# Antibody design against an Adlercreutzia response regulator

An arginine on a helix lies at the middle of this site, with a lysine, a histidine and a glutamate nearby and a short loop just beyond. The target is a response regulator transcription factor from Adlercreutzia, possibly just one domain of it, and the binder is an antibody Fv. All structures and outcomes here are unverified predictions from a structural model, not measurements.

Target sequence: MAAVAVIAIVTLLVLNKREIDERWGLAFLGKRATEEDERSRLAHRCAEVATRGRLTPREGEVLELLAEGKSLSGVASELIIAEGTAKAHTRHIYEKLGINTRQELLDLLMAES

Starting design: VH: EVQLLESGGDLIQPGGSLRLSCAASGVTISSYEMSWVRQAPGKGLEWVSIIDEDGSTDYADSVKGRFTISRDNSKNTLYLQMHSLRAEDTAVYYCARILINSGMDVWGKGTTVTVSS VL: DIVMTQSPSFLSASVGDRVTITCRASQGVGNLFAWYQQKPGKAPKLLIQAATTLASGVPSRFSGSGSGTEFTLTISSLQPEDFATYYCQQHLADPFTFGQGTKVEIK

Structure prediction before any mutation:
Amino acid sequence: MAAVAVIAIVTLLVLNKREIDERWGLAFLGKRATEEDERSRLAHRCAEVATRGRLTPREGEVLELLAEGKSLSGVASELIIAEGTAKAHTRHIYEKLGINTRQELLDLLMAES
Amino acid sequence: EVQLLESGGDLIQPGGSLRLSCAASGVTISSYEMSWVRQAPGKGLEWVSIIDEDGSTDYADSVKGRFTISRDNSKNTLYLQMHSLRAEDTAVYYCARILINSGMDVWGKGTTVTVSS
Amino acid sequence: DIVMTQSPSFLSASVGDRVTITCRASQGVGNLFAWYQQKPGKAPKLLIQAATTLASGVPSRFSGSGSGTEFTLTISSLQPEDFATYYCQQHLADPFTFGQGTKVEIK
């Protein structure tokens, strides 16, 4: 009696766990694919903006990291450069694009060309 | 109209501490780089400190470790906390808004700090 | 640090004169360069932005030229209200640095 009930409860928990894992696995893969598509569009848009602004290759790399939401320290860490160098690149990017704020950068990246 | 108004300048002894405030109106200061610039009596302009949009800070070597720039976004106010004050810190202190492509386009009227025994 | 060197440090001129102030940066700063005017007892005022563009409300007798390392402020016809000290500044790299200033006196 008790053994049969325990087996049934364990069986239901295992089946429910598998279904949850499958649903979460599919949702996770779908979310990951959507994020990868958006990252690819952002990278392509950054390349367009870098070309139109005549950014150097290094400024293009900084632009991508800024577009991803990295702080200046994050940009410097990722590119293995001094924070002062990352600041100067950012100011040159803003100069070449004719913008003054992070919001203006985001607006430029989201605008259709 | 964008306006900046500094306060908190005083006469203080060497080694003392002082906090300057810069109240802003007509602008949300967290959207811009903001800076402190000082001018000793009869001298030129000296950049002191900056805070960026993301809250990153930097300082002139002459004040590094002694001064702290900060802002309170709910009060739309910039601060300069000064410790271990020296005679050479005697100056008029200005706050300024920075536009990356233009420079310091808005300045306050200044507040005077005098460090003397 | 980027050193900004102004020349001259002082000048005296008559109303109507053409006045030229130069500023040299120790490294290239692109157009991240400004001129400020400061009258006695007053805060500095942005005069020229981006090396060449007049700030709002600045009379057309003022002009800026140059890029990179050499910059010039010109007043085409000096007026009595132009008595002031003028500062150049780079705002590319921390620390931002100013020239030592040029005091202009009217004869």
């Amino acid at each position: 009696m008790a053994a049969v009930a325990v087996i049934a409860i364990v069986t239901l928990l295992v089946l429910n766990k598998r279904e949850i894992d499958e649903r979460w696995g599919l949702a996770f893969l779908g979310k990951r694919a959507t994020e990868e598509d958006e990252r690819s569009r952002l990278a392509h848009r950054c390349a367009e903006v870098a070309t139109r602004g005549r950014l150097t290759p290094r400024e293009g790399e900084v632009l991508e990291l800024l577009a991803e939401g990295k702080s200046l320290s994050g940009v410097a860490s990722e590119l293995i450069i001094a924070e002062g160098t990352a600041k100067a690149h950012t100011r040159h990017i803003y100069e070449k694009l004719g913008i003054n704020t992070r919001q203006e950068l985001l607006d430029l990246l989201m605008a259709e060309s | 109209e964008v306006q900046l108004l500094e306060s908190g300048g005083d006469l203080i002894q060497p080694g003392g501490s002082l906090r300057l405030s810069c109240a802003a109106s007509g602008v949300t200061i967290s959207s811009y780089e903001m800076s402190w610039v000082r001018q000793a009596p009869g001298k030129g302009l000296e950049w002191v400190s900056i805070i960026d949009e993301d809250g990153s800070t930097d300082y002139a070597d002459s004040v590094k470790g002694r001064f702290t720039i900060s802002r309170d976004n709910s009060k739309n106010t910039l601060y300069l906390q000064m410790h271990s004050l020296r005679a050479e810190d005697t100056a008029v202190y200005y706050c300024a808004r920075i536009l990356i492509n233009s420079g310091m386009d808005v300045w306050g009227k200044g507040t005077t700090v005098t460090v003397s025994s | 640090d980027i050193v900004m060197t102004q020349s001259p440090s002082f000048l005296s001129a008559s109303v109507g004169d053409r006045v030229t102030i130069t500023c040299r940066a120790s490294q290239g700063v692109g157009n991240l360069f400004a001129w400020y005017q400061q009258k006695p007892g007053k805060a500095p005022k942005l005069l020229i932005q981006a090396a060449t563009t007049l700030a709002s409300g600045v009379p057309s007798r003022f002009s800026g030229s140059g890029s990179g390392t050499e910059f010039t402020l010109t007043i085409s016809s000096l007026q009595p209200e132009d008595f002031a000290t003028y500062y150049c500044q780079q705002h590319l790299a921390d620390p931002f640095t100013f020239g030592q200033g040029t005091k202009v006196e009217i004869k």

Binder residues carry H: for the heavy chain or L: for the light, numbered sequentially along each chain. Residues without a prefix belong to the target.

The central arginine, R91, forms salt bridges with H:E33 and L:D94 and lies against H:I100, L:L32 and L:F96. CDR-H3 holds the target loop around N100, while H:Y32 and H:E53 meet T101. Each mutant is compared with the template, the best design so far, which is initially the starting design.

Mutant 1. G to N at position L:30 and L to Y at position L:32, both in CDR-L1, are expected to hurt severely. The glycine only grazes E95, while the leucine rests against R91 and E95. The mutant cannot be placed reliably on the target. Tyrosine may be too bulky here, though losing glycine's flexibility could also matter.

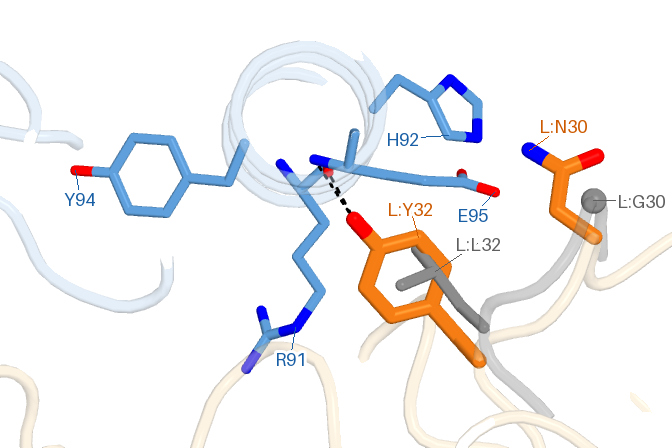
L to Y at L:32 and G to N at L:30 near R91 and E95, with old side chains gray, new ones orange and target residues blue. Each close-up shows one of several predicted models, with close polar atoms joined by dashes; the text counts only contacts that most of the models share.

Mutant 2. A large setback is expected from S to F at position H:31 with L to F at position L:92. Residue H:31, in CDR-H1, still only brushes T101. In CDR-L3, phenylalanine keeps leucine's packing against A88 and H92 and its backbone hydrogen bond to R91. The rings add no contact, and H:E53 stops packing against T101 and R102.

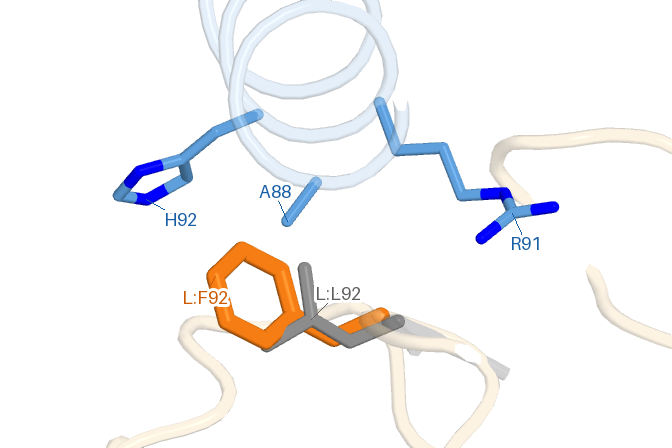
L to F at L:92, beside A88, R91 and H92.

Mutant 3. D to Y at position H:54, together with L to W at position L:92, is expected to hurt. The CDR-H2 aspartate hardly reaches S71 and L72, whereas tyrosine lies against L66, L72 and R102 and hydrogen-bonds to Y94. H:E53 and H:S56 also gain hydrogen bonds. Tryptophan, however, keeps only H92, losing A88 and the backbone bond to R91, which may outweigh those gains.

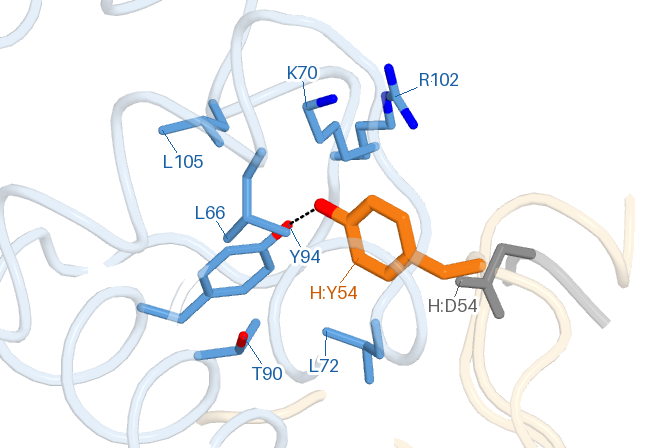
D to Y at H:54, among L66, L72, Y94 and R102.

Mutant 4. In CDR-H3, L to W at position H:99 and N to S at position H:101 are expected to hurt. Tryptophan meets N100 just as leucine does. Serine trades asparagine's hydrogen bonds to the Y94 and I99 backbone for E95 contact and a side-chain bond to N100. L:N31 loses its backbone bond to E95. Either replacement could be responsible.

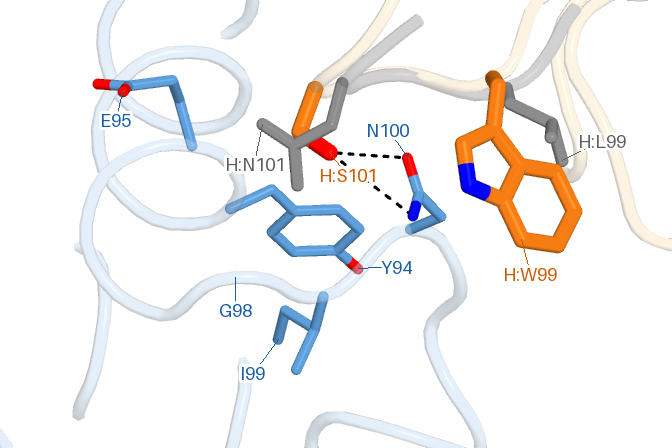
N to S at H:101 and L to W at H:99, near E95, I99 and N100.

Mutant 5. Pairing N to R at position H:101 with L to F at position L:92 is expected to hurt badly. Arginine stretches along E95, G98 and N100 but gives up the bonds to the Y94 and I99 backbone, plausibly because it is too long to make them. Phenylalanine again preserves leucine's contacts, though both designs containing it fare poorly.

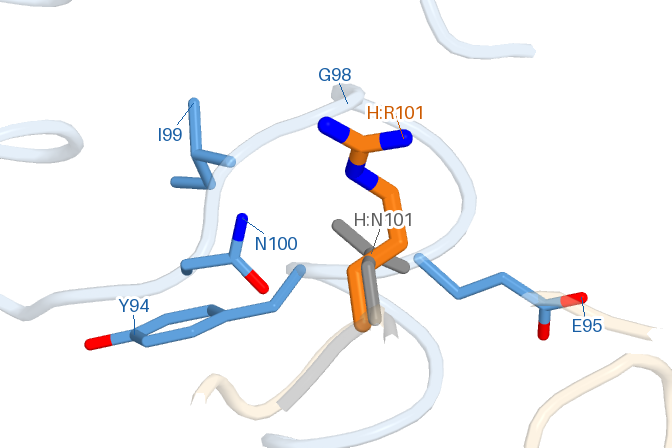
N to R at H:101, alongside E95, G98 and N100.

Mutant 6. I to T at position H:50 and D to G at position H:58 are expected to do considerable harm. These CDR-H2 residues lightly touch K87, and the isoleucine also R91. Threonine has no lasting contact and glycine stays marginal, although H:D54 newly engages S71 and L72. Removing an acid near K87 may be costly, but the contacts do not explain so large a drop.

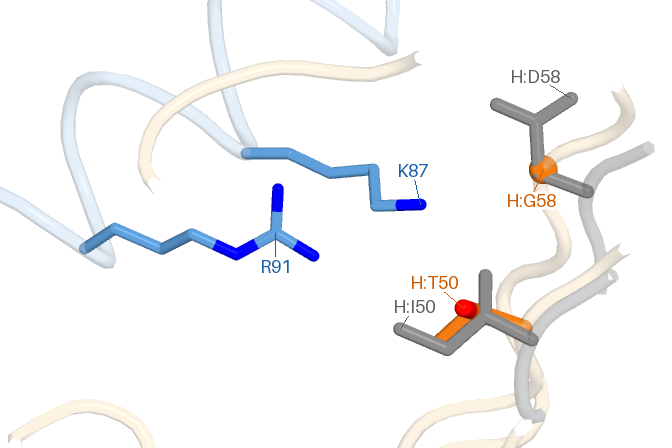
I to T at H:50 and D to G at H:58, near K87 and R91.

Mutant 7. With E to R at position H:33 and D to S at position L:94, the design is expected to suffer greatly. Both acids pair with R91, and the aspartate also with K87. No dependable binding pose remains. The likely cause is that the basic patch loses these partners and faces a new positive charge.

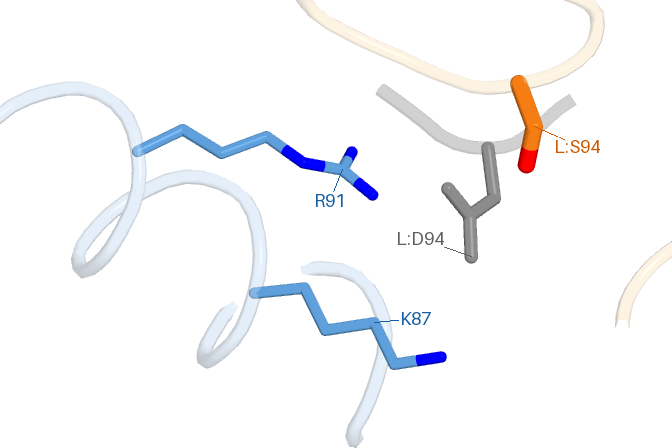
D to S at L:94, opposite K87 and R91.

Mutant 8. N to G at position L:31 plus L to Y at position L:32 is expected to hurt sharply. In the template, the L:31 backbone bonds to E95 and the leucine contacts R91 and E95. The mutant has no settled position on the target. The tyrosine, shared with mutant 1, is the leading suspect.

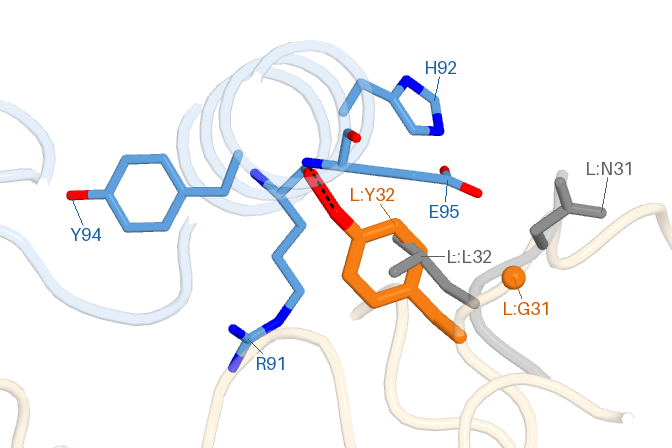
L to Y at L:32 and N to G at L:31, by R91 and E95.

Mutant 9. Combining L to Y at position L:32 with D to S at position L:94 is expected to hurt heavily. This alters the packing against R91 and E95 and removes an acid serving K87 and R91. The pose is again uncertain, as in every mutant with either replacement, though neither is tested alone.

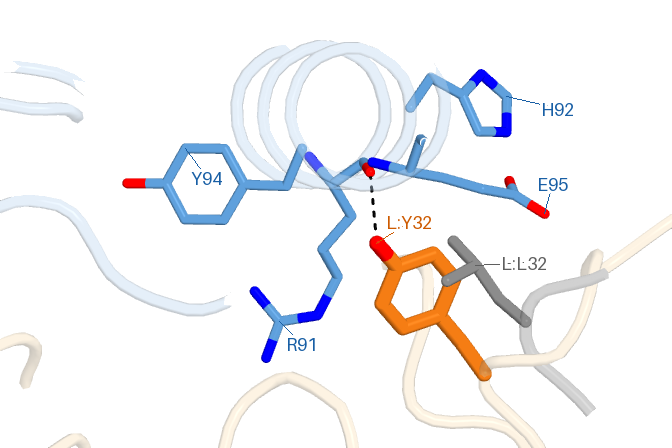
L to Y at L:32, facing R91, H92 and E95.

Mutant 10. L to K at position L:92 and D to E at position L:94 are expected to hurt a great deal. Glutamate retains the salt bridges to K87 and R91. Lysine loses A88, H92 and the backbone bond to R91, and H:E53 stops packing against R102. A positive side chain probably suits this already basic helix poorly.

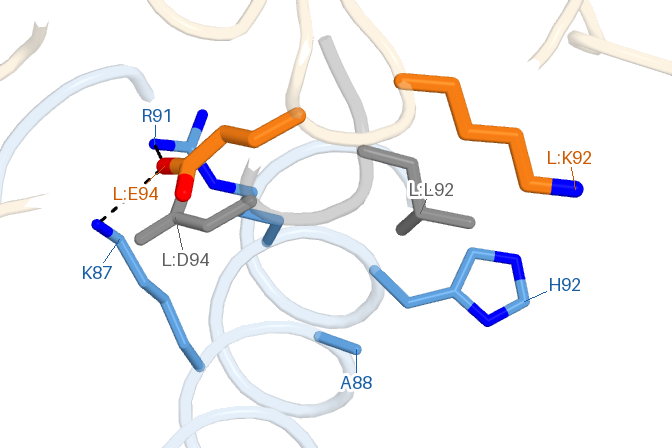
D to E at L:94 and L to K at L:92, near K87, A88, R91 and H92.

Mutant 11. Substantial harm is expected from D to N at position H:54 and L to N at position H:99. Residue H:54 loses its faint contact with S71 and L72, while H:99 still meets N100. H:N101 gains a bond to N100, but H:Y32 and H:E53 release T101, and H:E53 loses its bond to the R102 backbone. That edge of the interface seems to loosen.

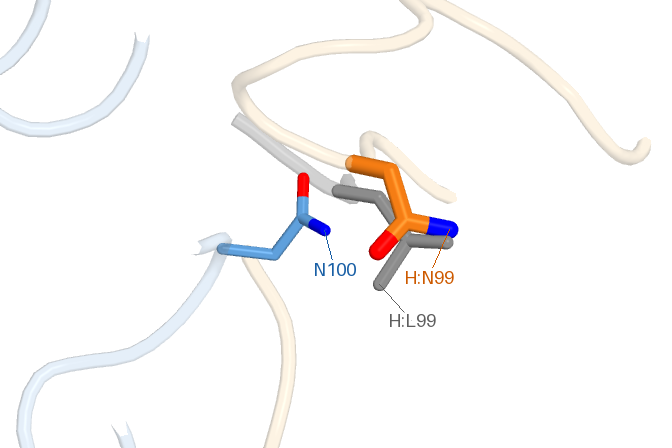
L to N at H:99, next to N100.

Mutant 12. S to W at position H:31 with L to Y at position H:99 is expected to hurt. The larger side chains reach nothing new: H:31 still skims T101 and H:99 still meets N100. H:D54 gains a bond to the L72 backbone, but H:E53 loses its packing against T101 and R102. As in mutant 2, a ring at H:31 may be disturbing it.

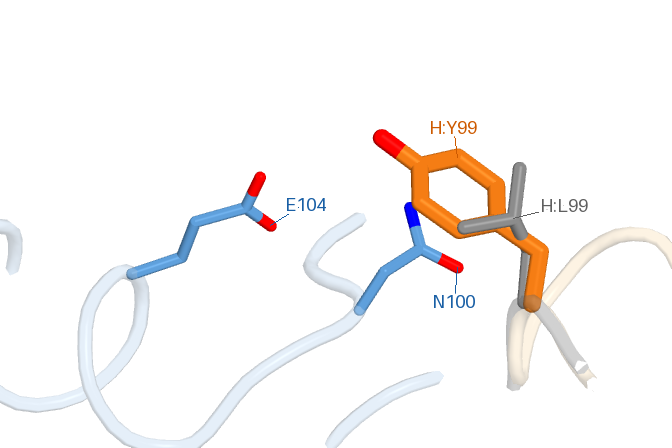
L to Y at H:99, near N100 and E104.

Mutant 13. D to E at position H:54 and F to Y at position L:96 are expected to hurt. The longer acid contacts S71, bonds to the L72 backbone and forms a salt bridge with R102. The CDR-L3 tyrosine keeps the ring against R91 and adds a hydrogen bond to it. These apparent gains leave the outcome unexplained.

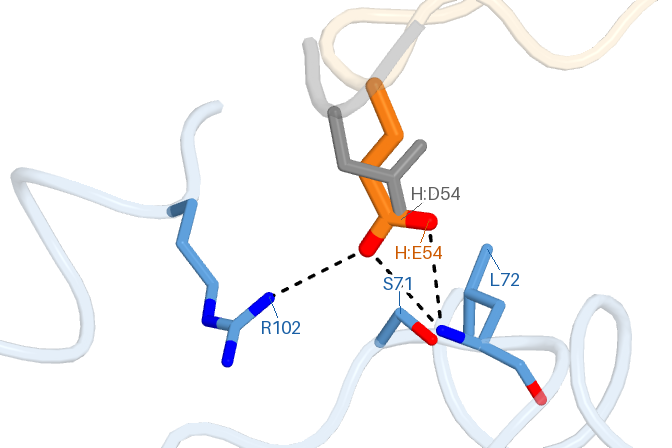
D to E at H:54, with S71, L72 and R102.

Mutant 14. I to V at position H:100 and N to P at position H:101 are expected to hurt profoundly. In the template, isoleucine sits against R91, Y94 and N100, and both residues bond to N100 through their backbones. The mutant finds no reliable pose. Proline is the likelier cause, since it lacks both a backbone NH and a polar side chain.

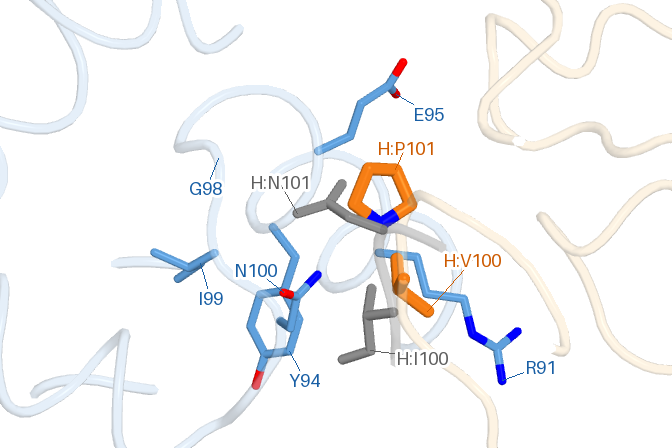
I to V at H:100 and N to P at H:101, near R91, Y94, I99 and N100.

Mutant 15. E to Q at position H:33 and S to R at position H:102 are expected to help. Glutamine gives up the salt bridge and only grazes R91, while arginine, like serine, scarcely reaches N100. H:E53 loses its T101 contact, but H:I100 gains a backbone-to-backbone bond with N100, suggesting that CDR-H3 seats better. Both replacements enter the template.

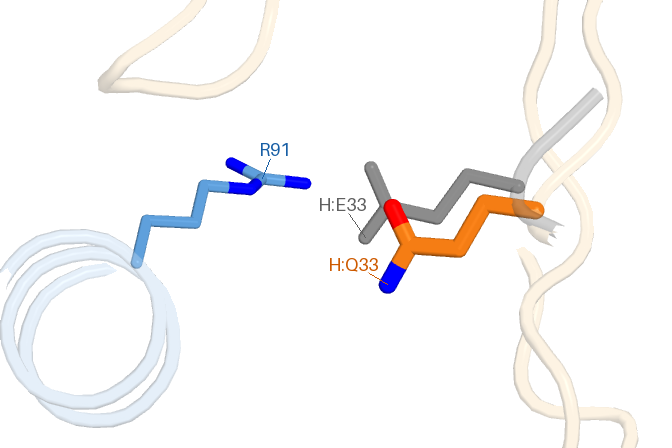
E to Q at H:33, beside R91.

Mutant 16. I to V at position H:100 with N to P at position L:31 is expected to help. Valine keeps the packing against R91, Y94 and N100, though not the new backbone-to-backbone bond. Proline rests against E95 in place of asparagine's backbone bond, and H:N101 regains its bond to the I99 backbone. The contacts do not clearly explain the gain. This mutant becomes the template.

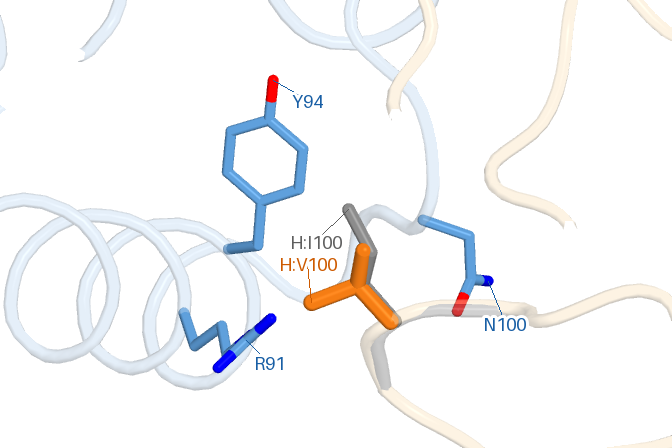
I to V at H:100, against R91, Y94 and N100.

Mutant 17. N to S at position H:101 and P to K at position L:31 are expected to help. Serine loses the bond to the Y94 backbone, keeps the one to I99 and adds a side-chain bond to N100. Lysine maintains contact with E95 and offers a complementary charge, although no salt bridge appears. H:R102 now lies against N100, and L:L32 reaches H92. Since the same serine accompanies a loss in mutant 4, its value may depend on its neighbors. Both replacements are kept.

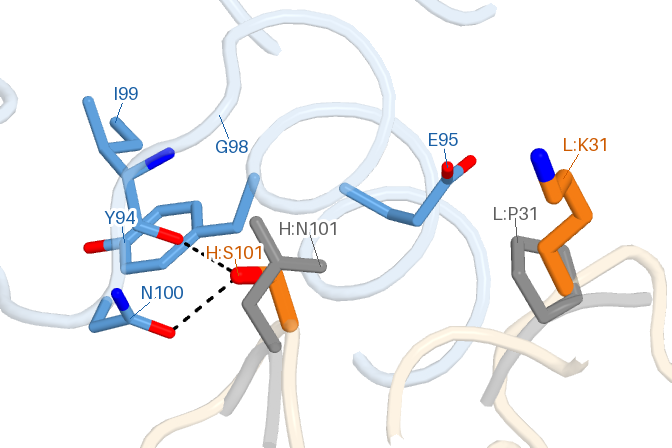
N to S at H:101 and P to K at L:31, near E95, I99 and N100.

Mutant 17 is the best design overall, predicted to be far better than the start and to have a well-defined interface. It carries H:Q33, H:V100, H:S101, H:R102 and L:K31. In its modelled complex, H:D58 forms a salt bridge with K87, and H:V100 has the backbone-to-backbone bond with N100.

Final design: VH: EVQLLESGGDLIQPGGSLRLSCAASGVTISSYQMSWVRQAPGKGLEWVSIIDEDGSTDYADSVKGRFTISRDNSKNTLYLQMHSLRAEDTAVYYCARILVSRGMDVWGKGTTVTVSS VL: DIVMTQSPSFLSASVGDRVTITCRASQGVGKLFAWYQQKPGKAPKLLIQAATTLASGVPSRFSGSGSGTEFTLTISSLQPEDFATYYCQQHLADPFTFGQGTKVEIK

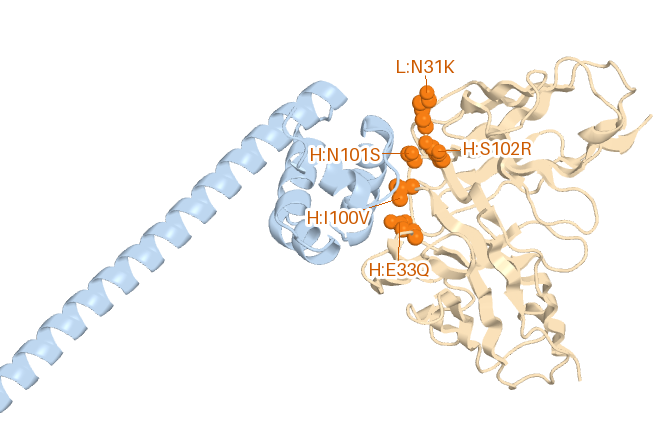
The final complex, with the target pale blue, the binder pale orange and side chains that differ from the start as orange spheres.

For this target, the predictions favor a light chain that meets the R91 helix with leucines at L:32 and L:92, phenylalanine at L:96 and aspartate at L:94. H:D58 adds an acid opposite K87, whereas H:33 can be a neutral glutamine. L:31 accepts proline or lysine against E95.

Along the N100 loop, they favor leucine at H:99, a compact branched side chain at H:100 and a small polar one at H:101, with backbone groups free to hydrogen-bond. Arginine fits at H:102, and H:Y32 and H:E53 hold the edge at T101 and R102.

They disfavor designs with aromatic rings at L:32, L:92, H:31 or H:99, lysine at L:92, serine at L:94, arginine at H:33, or proline or arginine at H:101. Extra contacts from H:54 bring no predicted improvement in the combinations tried. Because every mutant pairs two replacements, these preferences for individual positions remain inferences.